A phenylalanine on a strand of S-ribosylhomocysteine lyase marked one end of the binding site, which ran across a sheet rich in aromatic side chains to neighbouring helices and loops. A helical minibinder of 66 residues was varied against this surface.

Target sequence: MKKITSFTIDHTKLNPGIYVSRKDTFENVIFTTIDIRIKAPNIEPIIENAAIHTIEHIGATLLRNNEVWTEKIVYFGPMGCRTGFYLIIFGDYESKDLVDLVSWLFSEIVNFSEPIPGASDKECGNYKEHNLDMAKYESSKYLQILNNIKEENLKYP

Starting binder sequence: HSLIRQVRRFLQEFGPSDFADELEERIRELERDDDDDDDDDDERRIMIRLLRMLLRRIREIRDEDL

Here is the predicted structure of the unmutated complex.
Amino acid sequence: MKKITSFTIDHTKLNPGIYVSRKDTFENVIFTTIDIRIKAPNIEPIIENAAIHTIEHIGATLLRNNEVWTEKIVYFGPMGCRTGFYLIIFGDYESKDLVDLVSWLFSEIVNFSEPIPGASDKECGNYKEHNLDMAKYESSKYLQILNNIKEENLKYP
Amino acid sequence: HSLIRQVRRFLQEFGPSDFADELEERIRELERDDDDDDDDDDERRIMIRLLRMLLRRIREIRDEDL
Repeated sequence: MKKITSFTIDHTKLNPGIYVSRKDTFENVIFTTIDIRIKAPNIEPIIENAAIHTIEHIGATLLRNNEVWTEKIVYFGPMGCRTGFYLIIFGDYESKDLVDLVSWLFSEIVNFSEPIPGASDKECGNYKEHNLDMAKYESSKYLQILNNIKEENLKYP
Repeated sequence: HSLIRQVRRFLQEFGPSDFADELEERIRELERDDDDDDDDDDERRIMIRLLRMLLRRIREIRDEDL
């Protein structure tokens, strides 16, 4: 039985950071799955669901509207363990190539002052709890890592 | 090139919370329309294959973390 990729990573040693989880090829199209690891798993408290949901909505909207990257964004969504997000993008990238994009994304979340996109019961249909203050708090903590990024934040242990 | 652009435009319409479910529903619609008299049948089938690969990857990563 082939192991799922996530099960081969030693999560007890994983730092917050940006990692390439996997690259896939379909004919001549490459897409890269990026692990945006906000919390050290099993060490730090997980991100609460309301904050996850807020980061998801703001982040997806910002990424789809980023003039440089919009044509490459496939998917942005939370991890089941609630320590981070996955980003899938068309193209062949290394984690260091995404530092500016991810730093921009979380900086925009920290400074976000508009209504949360898609947060009304009319837009969502199955409305979910949001918490912008906690989304900003988690984003600001993660930015401190990104602003002082080291090799241990860019390569899986 | 043209395939990537078509896929990205297709994906832009989905809500973030229900992305995988919306993607799956839209793929099934494309598959049901496969026997339309359309000159783009081969291109459509290639697009469906890429979309299903993406859907599989999205569902896999949502299940990977403990």

All structures and effects on binding were predicted by computation, and none was measured. Each candidate carried two replacements in the parent sequence, meaning the best binder up to that point.

## Candidate 1: Ser17→Glu and Leu66→Gln

Predicted affinity for the Ser17→Glu, Leu66→Gln variant went up. In the binder's first loop, Ser17 had hydrogen-bonded to target Glu56 and His57. The longer glutamate kept the His57 bond and lay against target Lys128, whose positive charge may have offset repulsion from Glu56. At the binder's end, Gln66 gave up leucine's contact with target Phe7 and only grazed Gly80. Neither replacement was tested alone, and both entered the parent sequence.

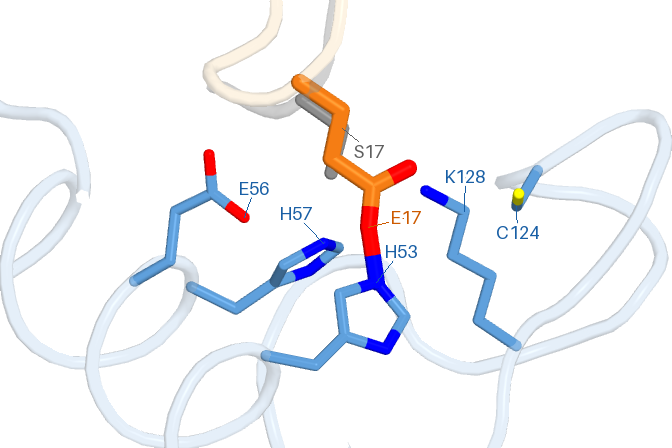
Ser17→Glu, with the old side chain in gray, the new one in orange, and target His53, Glu56, His57, Cys124 and Lys128 in blue. Only one of the repeated predictions is pictured each time, with dashes for its possible hydrogen bonds; only those that persist from model to model count as bonds in the text.

## Candidate 2: Glu17→Gln and Leu54→Met

In the Glu17→Gln, Leu54→Met variant, the modelled association with the target was far weaker than in the parent sequence. Neutral Gln17 lost the hydrogen bond to target His57 and the contact with Lys128. Met54, in the third helix, met the same hydrophobic target residues as leucine: Phe31, Val74 and Phe90. The contacts implicated the loop, although a cost from the flexible methionine remained possible.

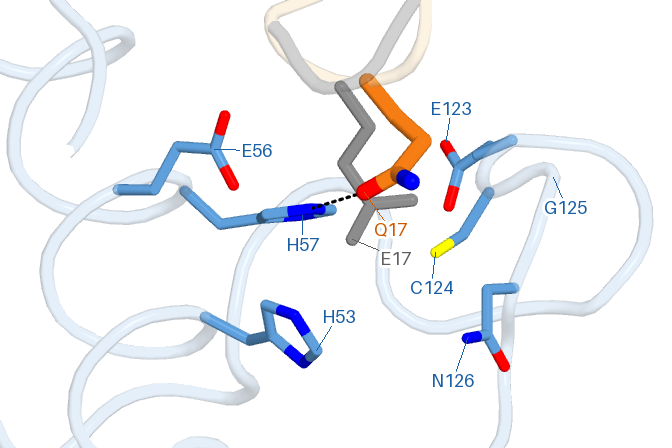
Glu17→Gln near target Glu56, His57, Cys124 and Asn126.

## Candidate 3: Ile4→Lys and Glu64→Tyr

The main finding for Ile4→Lys with Glu64→Tyr was that they greatly weakened the predicted interaction. Lys4, in the first helix, still touched target Val29 and Phe90, but brought a charge to a nonpolar patch. Tyr64, late in the third helix, retained target Ile4 and lost Ser6. Binder Glu17 also lost its hold on target His57 and Lys128, suggesting a wider disturbance.

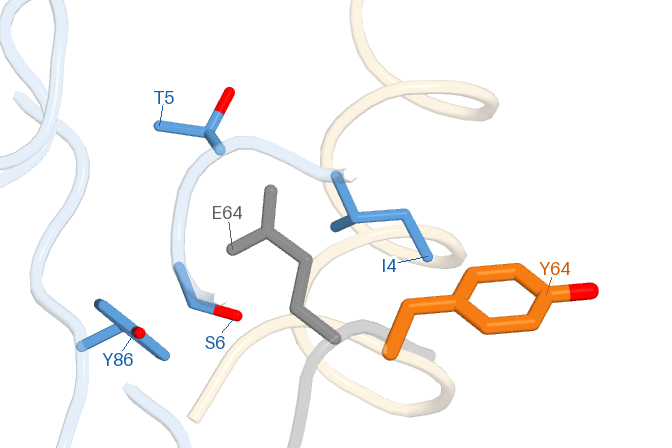
Glu64→Tyr beside target Ile4, Thr5, Ser6 and Tyr86.

## Candidate 4: Pro16→Ala and Glu64→Arg

Pro16→Ala with Glu64→Arg rendered the binder neither appreciably more nor less potent in the predictions. In the loop, Ala16 kept proline's contacts with target Glu56 and His57 but fell short of Ala60. Binder Arg64 touched target Ile4 and exchanged Ser6 for Phe7. Elsewhere, a new backbone hydrogen bond from binder Gln66 to target Arg37 may have balanced the losses. The parent sequence was retained.

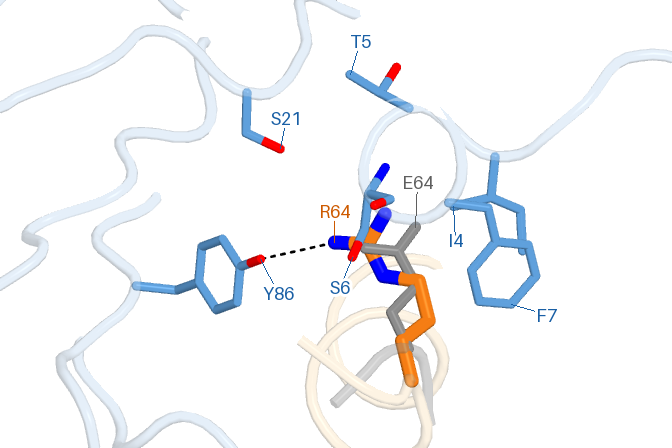
Glu64→Arg beside target Ile4, Ser6, Phe7 and Tyr86.

## Candidate 5: Leu11→Trp and Leu54→Asp

In the presence of Leu11→Trp and Leu54→Asp, predicted binding appeared greatly diminished. The leucines, from the first and third helices, had converged on target Val74. The variant could not be placed reliably on the target, so its contacts were unknown. Crowding by tryptophan and burial of a charged aspartate were both plausible causes.

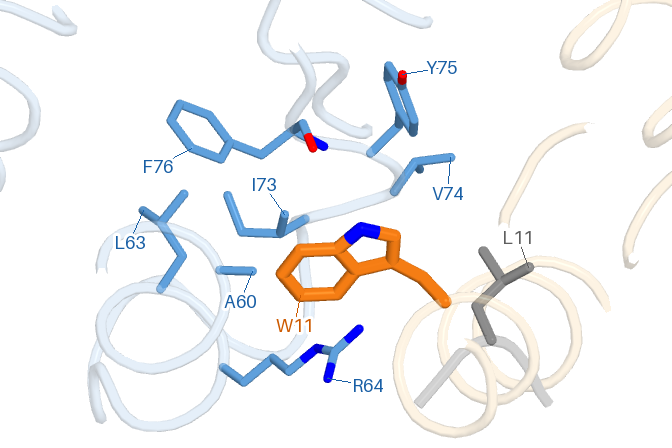
Leu11→Trp with target Ala60, Leu63, Arg64, Val74 and Tyr75.

## Candidate 6: Phe14→Asn and Arg49→Lys

Predicted affinity for the Phe14→Asn, Arg49→Lys variant fell sharply. Lys49, in the third helix, stayed against target Phe26 but lacked arginine's salt bridge to Glu27. Asn14 preserved the backbone hydrogen bond to target Arg64, yet its loop neighbours Pro16 and Glu17 lost packing against target Ala60 and His57, respectively. The phenylalanine ring may therefore have helped to shape the loop.

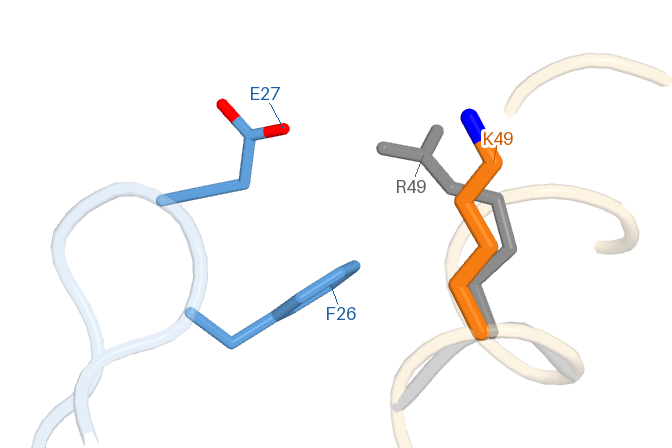
Arg49→Lys beside target Phe26 and Glu27.

## Candidate 7: Pro16→Ser and Asp35→Glu

In the Pro16→Ser, Asp35→Glu variant, computed binding was weaker than in the parent sequence. Proline had rested against target Glu56, His57 and Ala60, whereas serine made no lasting contact. Binder position 35, in another loop, had no stable target contact in either form. Since alanine had been tolerated at position 16, serine's polarity was a likelier explanation than loss of the ring alone.

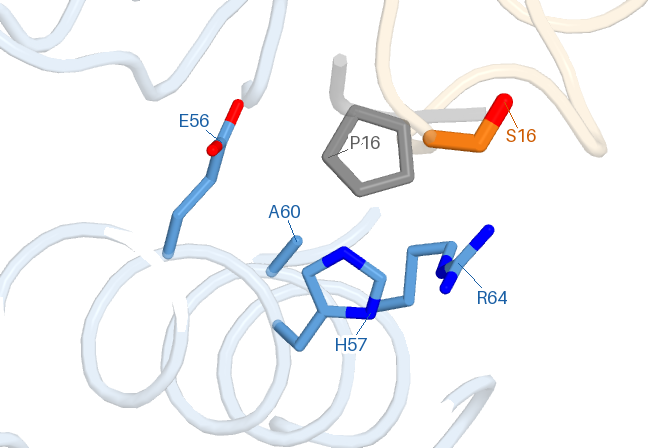
Pro16→Ser near target Glu56, His57, Ala60 and Arg64.

## Candidate 8: Glu60→Gln and Asp65→Leu

The notable effect of Glu60→Gln with Asp65→Leu, both in the third helix, was a much weaker predicted interaction. Asp65 had nestled against the target loop from Met79 to Cys81, hydrogen-bonding to target Tyr86 and, backbone to backbone, to Cys81. Leu65 made only a backbone hydrogen bond to target Ser6, suggesting that a nonpolar side chain could not hold that arrangement. Gln60 also forfeited the salt bridge to target Arg22.

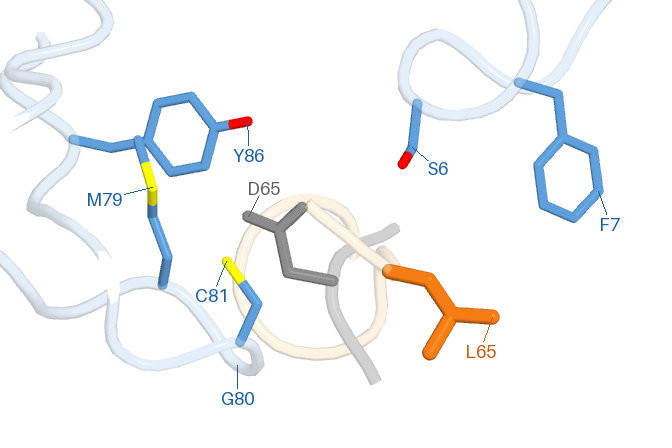
Asp65→Leu with target Ser6, Met79, Gly80, Cys81 and Tyr86.

## Candidate 9: Gln12→Tyr and Arg57→Val

Gln12→Tyr with Arg57→Val rendered the binder less potent in the model. Tyr12, in the first helix, reproduced glutamine's contacts with target Arg64. In the third helix, Arg57 had formed a salt bridge to target Asp24 and a hydrogen bond to Thr33 while lying against Phe31. Valine touched only target Arg22 and Asp24, and was probably too short and nonpolar for this part of the sheet.

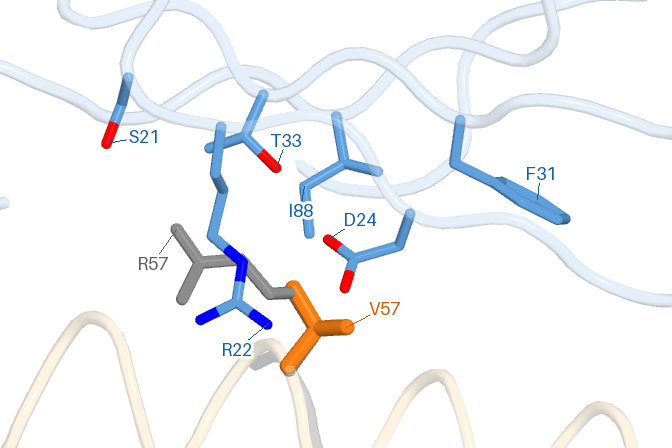
Arg57→Val among target Arg22, Asp24, Phe31 and Thr33.

## Candidate 10: Ile4→Val and Glu60→Gln

With Ile4→Val and Glu60→Gln present, predicted binding appeared essentially unaffected. Valine preserved the hydrophobic contacts with target Val29 and Phe90. Gln60 again lost the salt bridge to target Arg22, which thus seemed dispensable and left Asp65→Leu as the likelier cause of the decline in candidate 8. Neither replacement was carried forward.

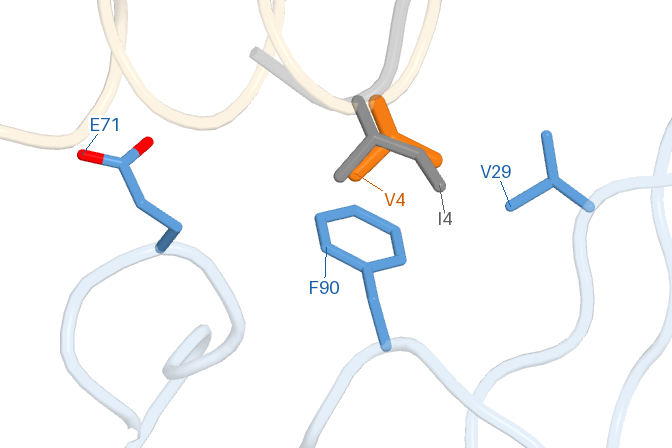
Ile4→Val beside target Val29, Glu71 and Phe90.

## Candidate 11: Glu17→Leu and Leu50→Tyr

Computed affinity for the Glu17→Leu, Leu50→Tyr variant dropped steeply. No dependable bound arrangement emerged, so only the old contacts could guide interpretation. A leucine side chain could not have supplied the hydrogen bond to target His57. In the third helix, tyrosine may have been too bulky for the space that Leu50 occupied against target Phe26 and Phe90.

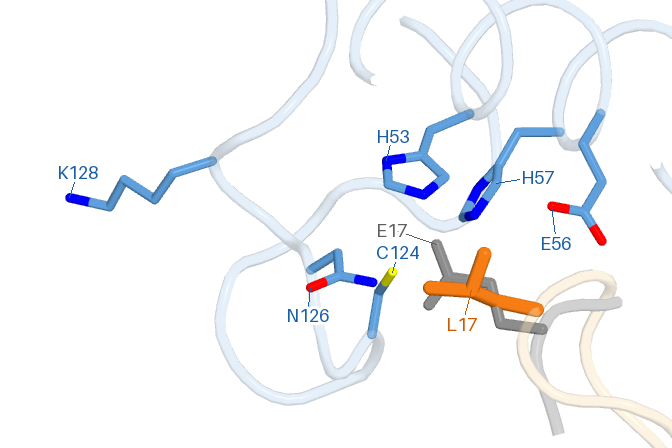
Glu17→Leu with target His53, Glu56, His57 and Lys128.

## Candidate 12: Arg8→Met and Arg57→His

In the Arg8→Met, Arg57→His variant, modelled binding was about as strong as in the parent sequence, which was kept. Arg8, in the first helix, had hydrogen-bonded to target Thr70 and the Ile73 backbone. Methionine traded these bonds for nonpolar contact with target Phe31, Val74 and Phe90. The binder's new histidine hydrogen-bonded to target Asp24 and Thr33, plausibly filling a polar role that valine could not.

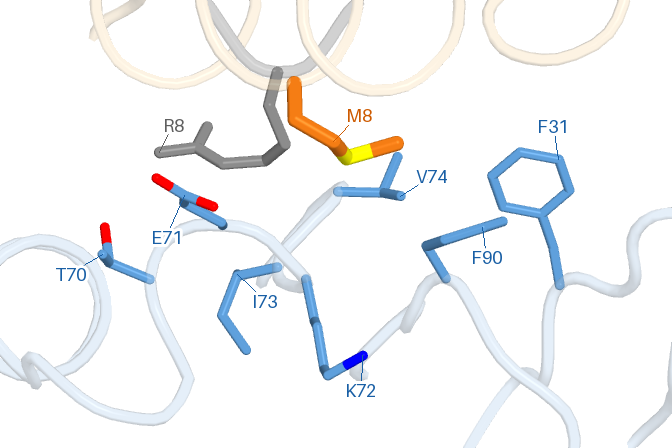
Arg8→Met among target Phe31, Thr70, Glu71, Val74 and Phe90.

## Candidate 13: Gln12→Thr and Ile58→Tyr

The key result for Gln12→Thr with Ile58→Tyr was that they severely weakened the predicted interaction. Thr12 still touched target Arg64, but the backbone hydrogen bonds to it from binder positions 12 and 14 disappeared. Tyr58, in the third helix, met target Tyr75 as isoleucine had. Either a β-branched threonine near the helix end or the larger ring could have displaced the binder's first loop.

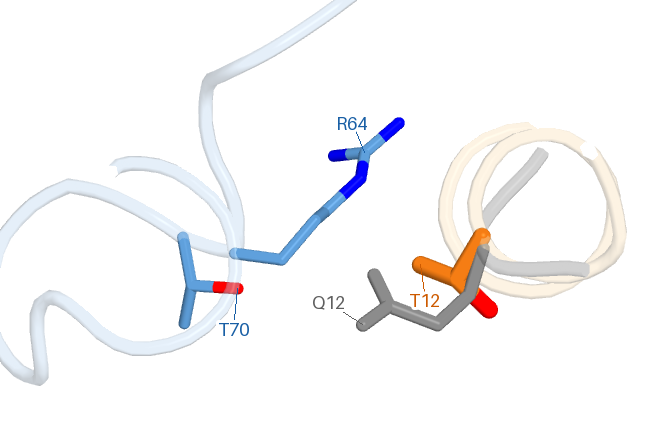
Gln12→Thr beside target Arg64 and Thr70.

## Candidate 14: Leu54→Ile and Ile61→Leu

Leu54→Ile with Ile61→Leu rendered the binder more potent in the predictions. Ile54 kept target Phe31, Val74 and Phe90, while Leu61, further along the third helix, retained target Tyr86 and exchanged Tyr75 and Ile88 for Thr33. Binder Leu50 gained contact with target Phe31. Polar bonds to target Thr33 and Arg22 were lost, so better hydrophobic fit was the likelier source of the gain. Both replacements joined the parent sequence.

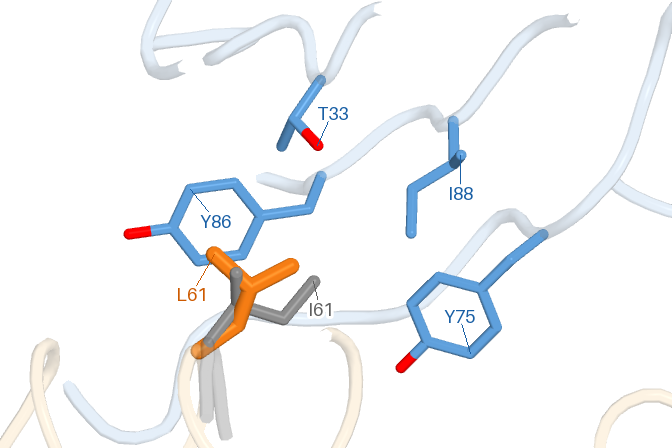
Ile61→Leu among target Thr33, Tyr75, Tyr86 and Ile88.

## Candidate 15: Arg8→Trp and Arg49→Lys

In the presence of Arg8→Trp and Arg49→Lys, computed binding appeared little changed, and neither was adopted. Trp8 touched only target Glu71 and lost arginine's bonds to the target backbone, but binder Arg5 formed a possibly compensating salt bridge to Glu71. Lys49 lay against target Phe26, like Arg49, which in this parent already lacked the bridge to target Glu27. That tolerance cast suspicion on Phe14→Asn in candidate 6, although the parents differed.

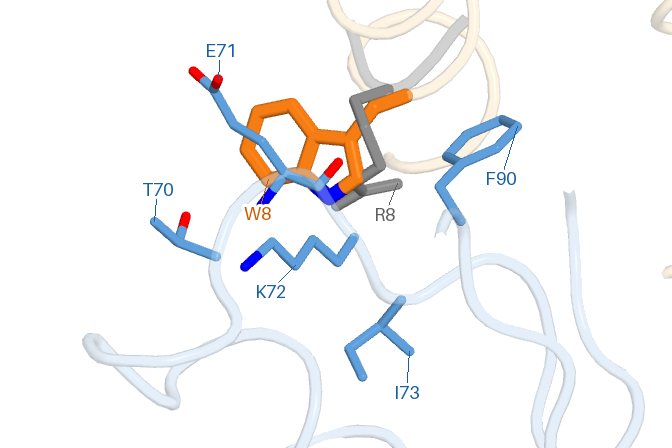
Arg8→Trp near target Thr70, Glu71, Lys72, Ile73 and Phe90.

## Candidate 16: Leu50→Tyr and Leu61→Phe

Predicted affinity for the Leu50→Tyr, Leu61→Phe variant went down sharply. Tyr50 lost target Phe90 but reached Glu27 and Val29 and hydrogen-bonded to the Phe26 backbone. Phe61 added target Tyr75, Ile88 and a backbone bond to Gly80. These gains did not explain the result. Losses at binder Leu3 and Arg8 hinted that the larger rings had shifted the first helix.

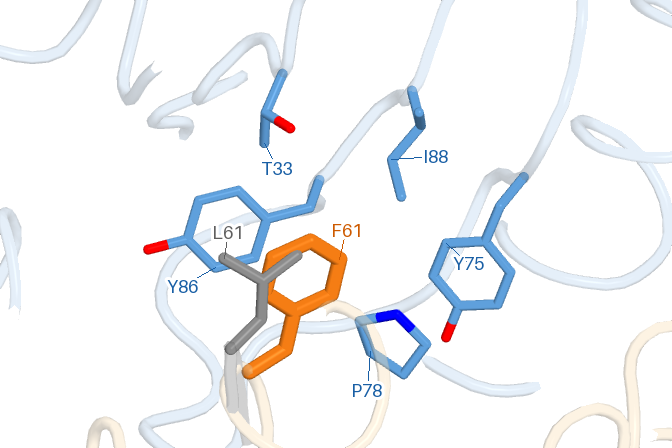
Leu61→Phe among target Thr33, Tyr75, Pro78, Tyr86 and Ile88.

## Candidate 17: Leu50→Gln and Ile58→Leu

In the Leu50→Gln, Ile58→Leu variant, the expected hold on the target was weaker than in the parent sequence. Gln50 retained target Phe26 but lost Phe31 and Phe90, consistent with a polar amide being a poor match for an aromatic cluster. Leu58 kept target Tyr75 and added Ile88. New polar bonds from binder Arg57 and Glu60 apparently did not make up the difference.

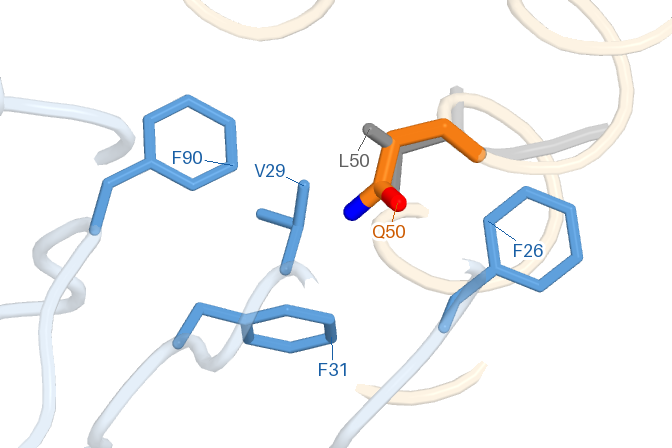
Leu50→Gln among target Phe26, Val29, Phe31 and Phe90.

## Final design and preferences of the site

Candidate 14 was the best design overall, with stronger predicted binding than the starting sequence. It carried Ser17→Glu, Leu54→Ile, Ile61→Leu and Leu66→Gln.

Final binder sequence: HSLIRQVRRFLQEFGPEDFADELEERIRELERDDDDDDDDDDERRIMIRLLRMILRRIRELRDEDQ

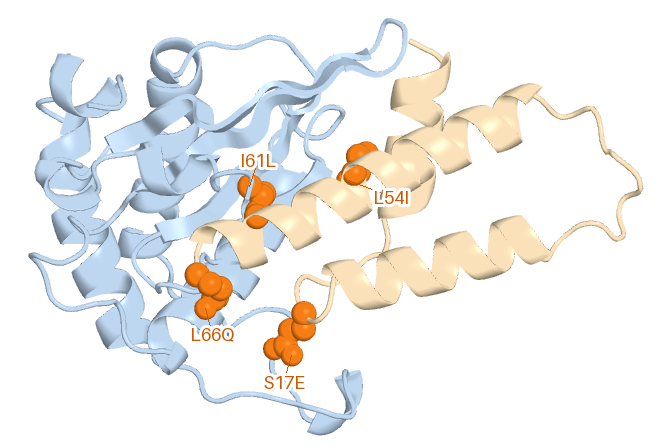
The final complex, with the target in pale blue, the binder in pale orange, and side chains that differ from the start as orange spheres.

Because replacements came in pairs, preferences at single positions remained inferences. The predictions favored an aliphatic binder face over target Phe26, Val29, Phe31, Val74, Tyr75, Tyr86 and Phe90. It comprised isoleucine or valine at position 4, leucine at 11, 50 and 61, and isoleucine at 54 and 58, supported by the unvaried Leu3, Val7, Ile46 and Met53.

Around that face, the predictions favored binder Glu17 near target His57 and Lys128, arginine or histidine at binder position 57 facing target Asp24, and binder Asp65 beside target Met79 and Gly80. The binder's first loop fared best with Phe14 retained, proline or alanine at 16, and glutamine just before it at 12. Binder positions 8 and 60 accepted other side chains, while 49 and 64 gave mixed results.

The changes to avoid, according to the predictions, were removal of the acidic side chains at binder positions 17 and 65, charged or polar residues at 4, 50 and 54, and aromatic rings in place of the aliphatic side chains at 11, 50, 58 and 61, even where those rings added contacts.